# Fitting a helical minibinder to a cyclic nucleotide-binding domain-containing protein

A surface that mixes aromatic rings, methionines and charged groups poses a chemical problem: a binder must cover the nonpolar patches without stranding the polar atoms between them. The target here, a cyclic nucleotide-binding domain-containing protein from Thalassiosira oceanica, presents such a surface across a series of helices. All structures are computed, and each effect on binding is inferred from a prediction model's rating of the interface rather than measured.

Target sequence: MVQARVLKKDPVAIYYLGLKYFYGDDLGLQKDMQKSVELFTEAARLGSIEALFNLGNAHYFGDGVEQDTAKAVEYYERAAMQGHAPARHNLGGCEVEKGSYDRAVRHFLISAKVGQEDSIKAMKMMFADGLATKEQYAKALKGYQDAVEEMKSHDRDEAMSFIASQRPAK

Starting binder: GEDEDDEEEAQLYYLFRQLQFDYRIVKALLKKASKGDDPRSRAAQAAVERRLAVLEEEMREVREELRRRRRR

The binder has 72 residues and two helices, the first making most of the contacts. Each mutant is compared with the reference, the best design so far. Target residues are labelled as such; all others belong to the binder.

## 1. D6R, E7Q and A33E

On the first helix, D6 forms a salt bridge with target K20, while E7 and A33 graze target Y16 and D129, respectively. The changes are predicted to impair binding and are dropped. R6 now sits near target K20, and E33 against target D129. Both pairings bring like charges together, so repulsion is a likely cause.

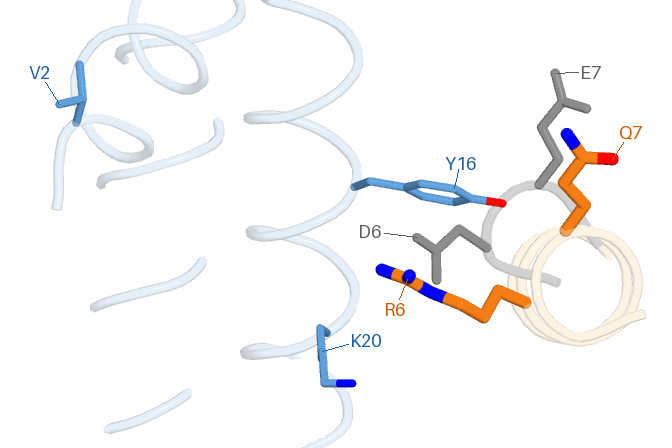
D6R and E7Q near target V2, Y16 and K20, with old side chains gray, new ones orange and target residues blue. The close-ups each come from a single predicted structure, whose polar contacts are dashed; some don't hold up in repeat predictions, and the text doesn't count them.

## 2. E7L and D22G

E7 lies at the edge of target Y16, and D22 hydrogen-bonds to target H89, close to the like charge of target D118. This mutant scores below the reference. L7 settles against target Y16, but G22 has no steady partner. The lost hydrogen bond and glycine's poor helix propensity may outweigh the added nonpolar contact.

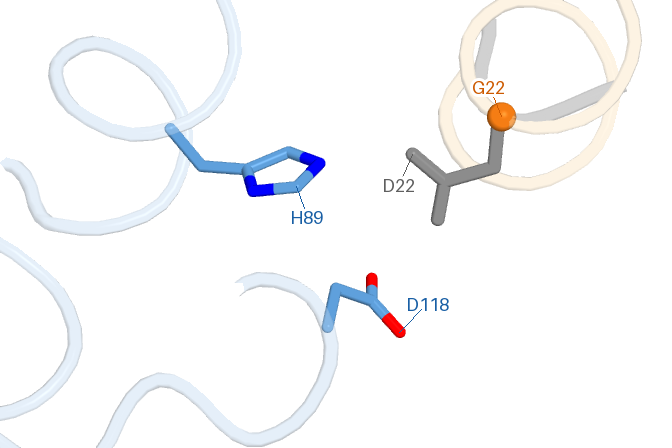
D22G beside target H89 and D118.

## 3. R24M and R51M

R24 rests on target Y60 and F61. On the second helix, R51 lies against target M125 and the similarly charged target K121. The mutant is far inferior by the score. M51 keeps only target M125, M24 makes little contact, and I25 loses target E97. Methionine seems unable to replace arginine's reach or polar tip at one or both sites.

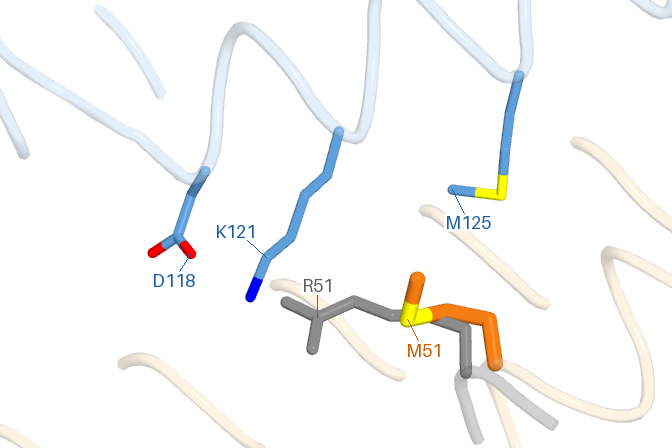
R51M with target D118, K121 and M125.

## 4. E9W and R17W

E9 brushes target K20, while R17 contacts target F22, N57 and F61 and forms a salt bridge with target D63. Predicted binding is essentially unchanged, and the reference stands. W9 finds no steady partner, but W17 covers target F22, N54, N57 and F61. Its broad ring may compensate for the lost salt bridge.

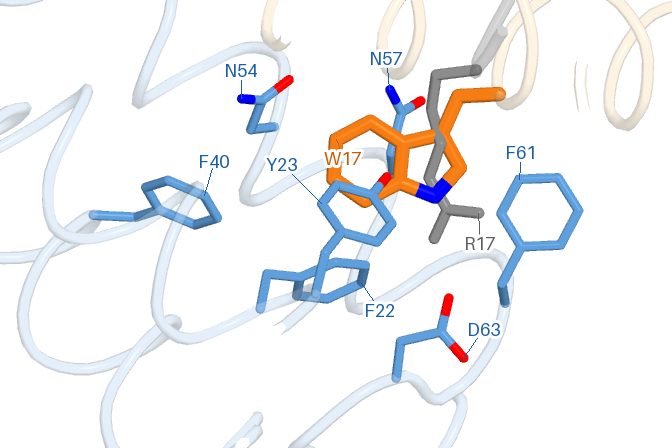
R17W among target F22, N54, N57, F61 and D63.

## 5. E9L and A10I

Early in the first helix, E9 has only a glancing contact with target K20, and A10 sits against target Y16. Together the changes are predicted to improve binding, and both enter the reference. L9 reaches target L27, I10 contacts target Y16, L19 and L27, and Y13 gains a hydrogen bond to target D26. Fuller burial of this nonpolar patch probably explains the gain, although neither change is tested alone.

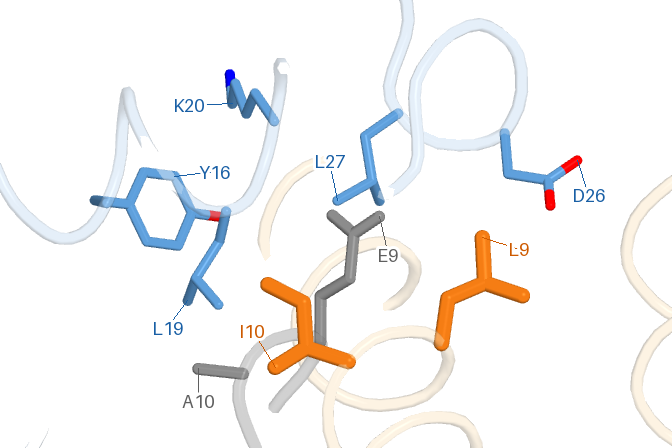
A10I and E9L with target Y16, L19, K20, D26 and L27.

## 6. Y13V and L29H

Y13 lies against target Y23 and hydrogen-bonds to target D26, while L29 nestles among target V96, M125 and M126. The mutant scores far below the reference. V13 retains only target Y23. H29 hydrogen-bonds to target D129 but leaves target V96 and M126, and both D6 and I10 lose target L27. Removing a ring at 13 or adding polarity at 29 could each be costly.

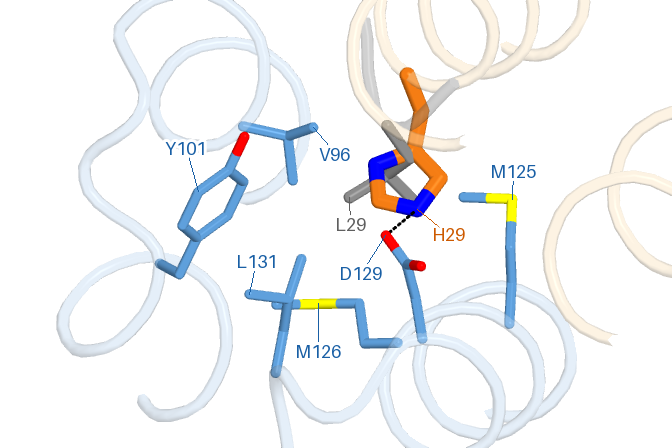
L29H among target V96, M125, M126 and D129.

## 7. Q18Y and L29I

In the current reference, Q18 just reaches target D118, and L29 occupies the patch formed by target V96, M125 and M126. These changes are predicted to impair binding severely. Y18 meets target F53 and P86, while I29 trades target V96 for target D129. The contacts do not readily explain so large a loss.

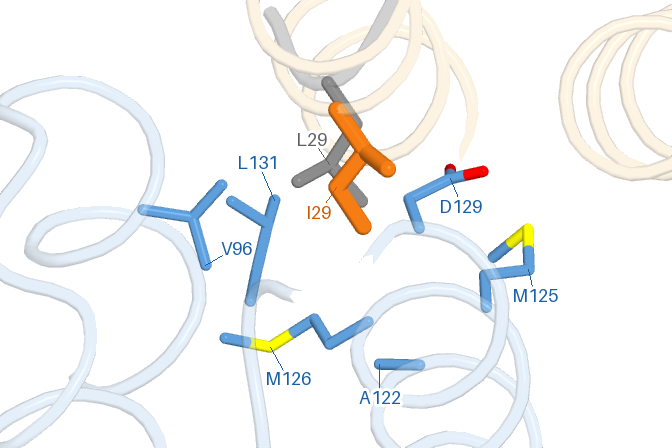
L29I with target V96, M125, M126 and D129.

## 8. R17Y and R40F

R17 contacts target F61 and pairs with target D63; R40, on the second helix, skims target F127 and G130. The mutant scores about level with the reference and is set aside. Y17 lies among target F22, Y23 and F61 and hydrogen-bonds to target D63, plausibly standing in for arginine. F40 makes no lasting contact.

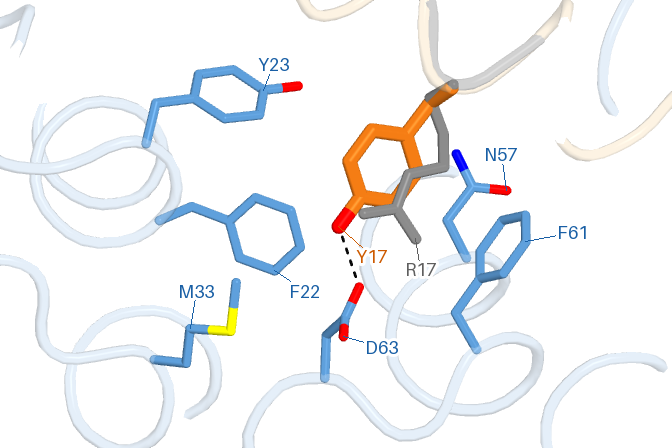
R17Y with target F22, Y23, F61 and D63.

## 9. V26Y and A44N

V26 has no steady contact in the reference, and A44, on the second helix, lightly touches target A128 and D129. Predicted binding stays about the same, so neither change is kept. Y26 and N44 hydrogen-bond to the backbone of target A122 and A128, respectively. Such bonds may do little more than replace bonds to water.

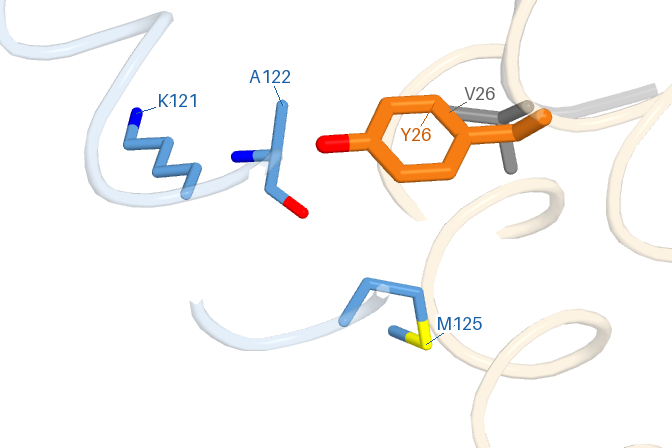
V26Y near target K121, A122 and M125.

## 10. R17Q, R24H and A46E

R17 pairs with target D63. R24 hydrogen-bonds to target Y60 and forms a salt bridge with target E97, while A46 has no steady partner. By the score, this mutant is greatly inferior. Q17 makes only faint contacts, H24 rests on target Y60 and F61, and E46 stays free. Losing both salt bridges with little in return may be responsible, but the cost cannot be assigned to one change.

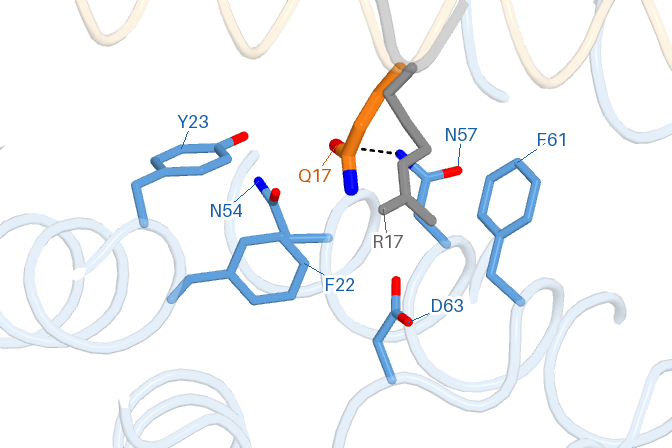
R17Q with target Y23, N54, N57, F61 and D63.

## 11. D6Y and R70A

D6 lies against target L27, and R70, near the binder's C terminus, forms a salt bridge with target D26. The mutant scores below the reference. Y6 only grazes target K20, A70 scarcely reaches target D25 and D26, and I10 loses target L27. A looser hold on this target loop is a reasonable explanation.

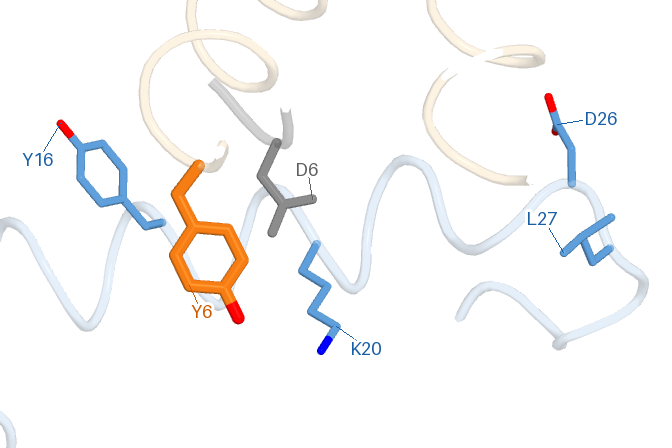
D6Y near target Y16, K20, D26 and L27.

## 12. R17H and A28Q

R17 engages target F61 and D63, whereas A28 sits at the fringe of target V96 and E97. The pair is predicted to impair binding. H17 contacts target F22 and F61 without the salt bridge, and Q28 remains peripheral. Histidine may compensate less well than the larger tryptophan or tyrosine, though an effect of Q28 is not excluded.

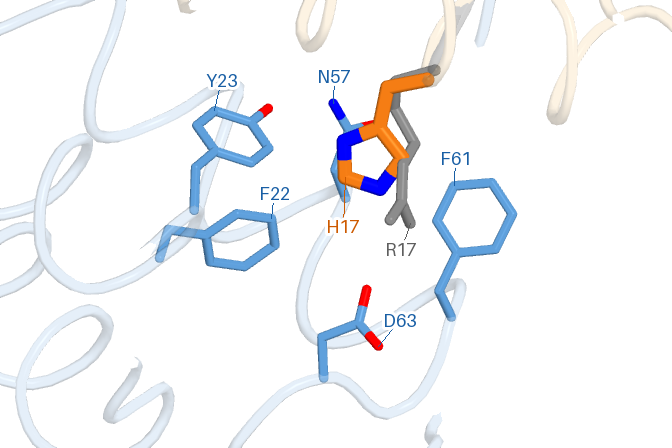
R17H with target F22, F61 and D63.

## 13. Y13L and R51L

Y13 contacts target Y23 and hydrogen-bonds to target D26; R51 runs alongside target K121 and M125. This mutant falls far below the reference in score. L13 keeps its neighbours but cannot form the hydrogen bond, and L51 retains only target M125. Elsewhere, F21 and L29 lose target Y76 and M126, respectively. Nonpolar bulk alone appears insufficient at one or both changed positions.

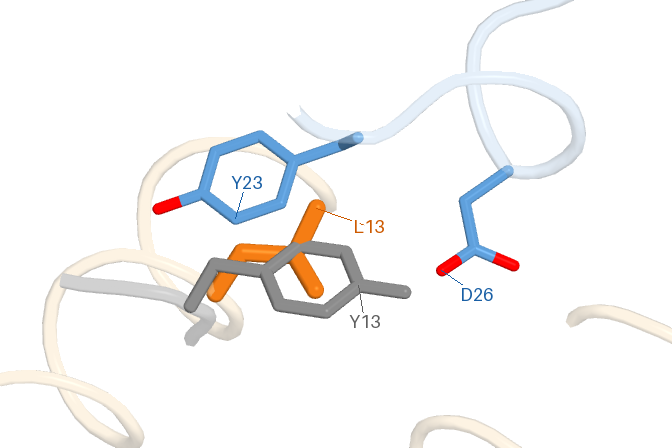
Y13L beside target Y23 and D26.

## 14. Y14F and A28I

Y14 makes slight contact with target Y23 and E50, as A28 does with target V96 and E97. The mutant is comparable by the score and is not adopted. F14 meets target L19, and I28 fits more closely against target V96 and E97. F21 loses target Y76, which may offset these gains.

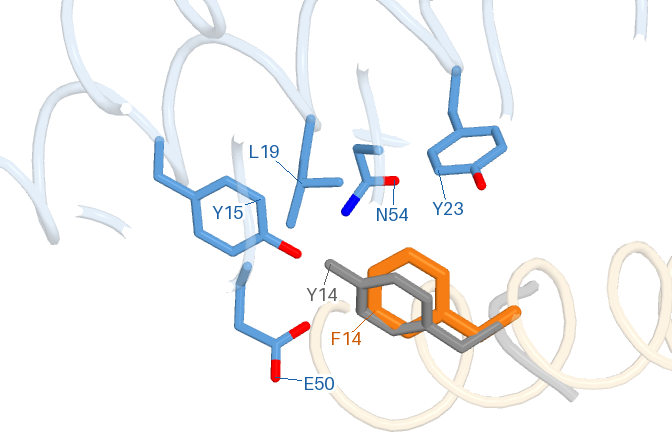
Y14F among target Y15, L19, Y23 and E50.

## 15. L29V and A44R

L29 spans target V96, M125 and M126, and A44 borders target A128 and D129. Predicted binding hardly moves, leaving the reference in place. V29 keeps only target M125, while R44 and V48 gain contact with target D129. Either the smaller side chain is tolerated or the second helix makes up the difference.

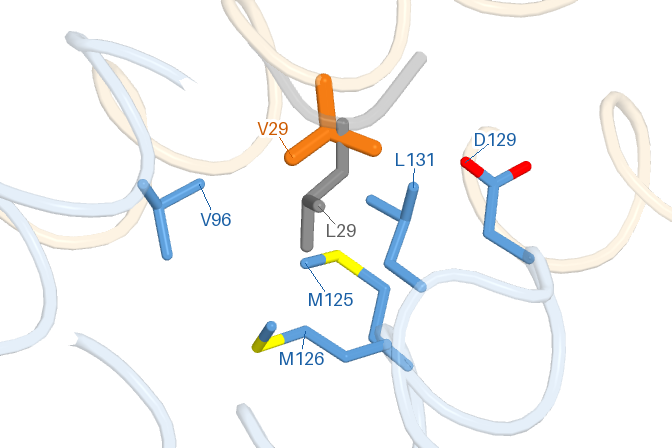
L29V with target V96, M125, M126 and D129.

## 16. D22N and V48H

D22 hydrogen-bonds to target H89 but lies near acidic target D118. V48, on the second helix, only brushes target M125 and D129. The mutant scores above the reference and replaces it. N22 hydrogen-bonds to both target H89 and D118, while H48 lies against target M125 and hydrogen-bonds to target D129. The amide probably turns a repulsion into an attraction, though the histidine may contribute as much or more.

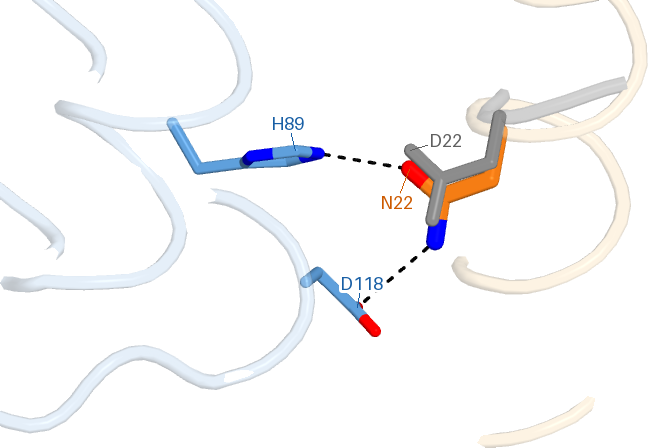
D22N with target H89 and D118.

## 17. D6E, Y13H and R17Q

D6 pairs with target K20 and touches target L27, Y13 engages target Y23 and D26, and R17 holds target F61 and D63. The combination is predicted to improve binding, and all three changes are kept.

E6 forms a salt bridge with target R5. H13 sits among target L19, F22 and Y23 and hydrogen-bonds to target Y23 and N54, while Q17 hydrogen-bonds to target N57. L9 shifts from target L27 to target Y16, L19 and Y23, suggesting that this stretch settles onto the target's helices. R17Q also appears in the greatly inferior mutant 10, so its value may depend on the accompanying changes.

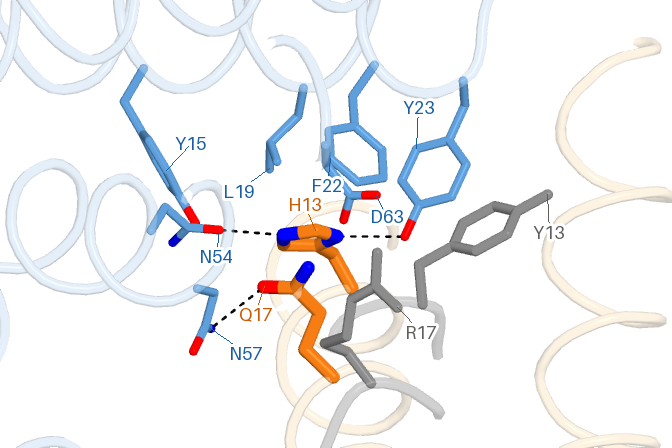
Y13H and R17Q with target L19, F22, Y23, N54 and N57.

## The resulting design

Mutant 17 is the best design overall and scores far above the start, with a confidently predicted interface. It carries D6E, E9L, A10I, Y13H, R17Q, D22N and V48H.

Final sequence: GEDEDEEELIQLHYLFQQLQFNYRIVKALLKKASKGDDPRSRAAQAAHERRLAVLEEEMREVREELRRRRRR

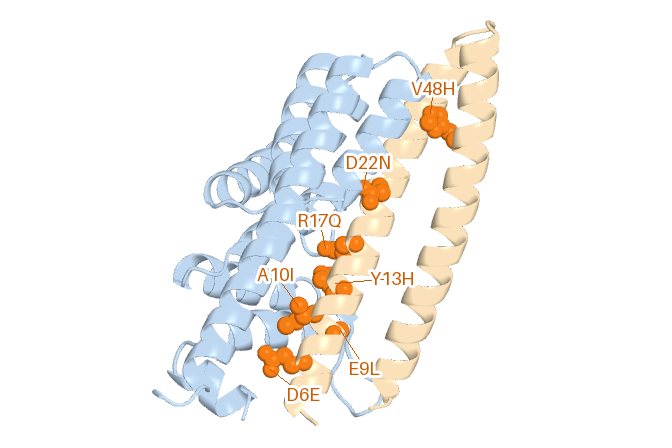
The final complex, with the target pale blue, the binder pale orange and side chains that differ from the start as orange spheres.

## What this target wants from a binder

The predictions favor a helix with nonpolar anchors along its length: L9 and I10 around target L19, F21 among target Y60, F61 and Y76, and V26 and L29 at target M125. F21 is never varied, so its importance is inferred from contacts alone.

Around these anchors, they favor polar groups with matching partners. H13, Q17, N22 and H48 supply hydrogen bonds, while E6, R24 and R70 pair with target R5, E97 and D26, respectively. Position 17 also appears to tolerate large aromatic rings.

The predictions argue against introducing like charges opposite target K20 and D129, glycine at 22, aliphatic side chains at 13, and replacing R24, R51 or R70. Q18Y with L29I is also disfavored. Each warning comes from combined changes, so none is established for a single residue. Extra contacts at 26, 28 and 44 bring no clear predicted gain; the favored designs instead cover the nonpolar patches while giving nearby polar groups a suitable partner.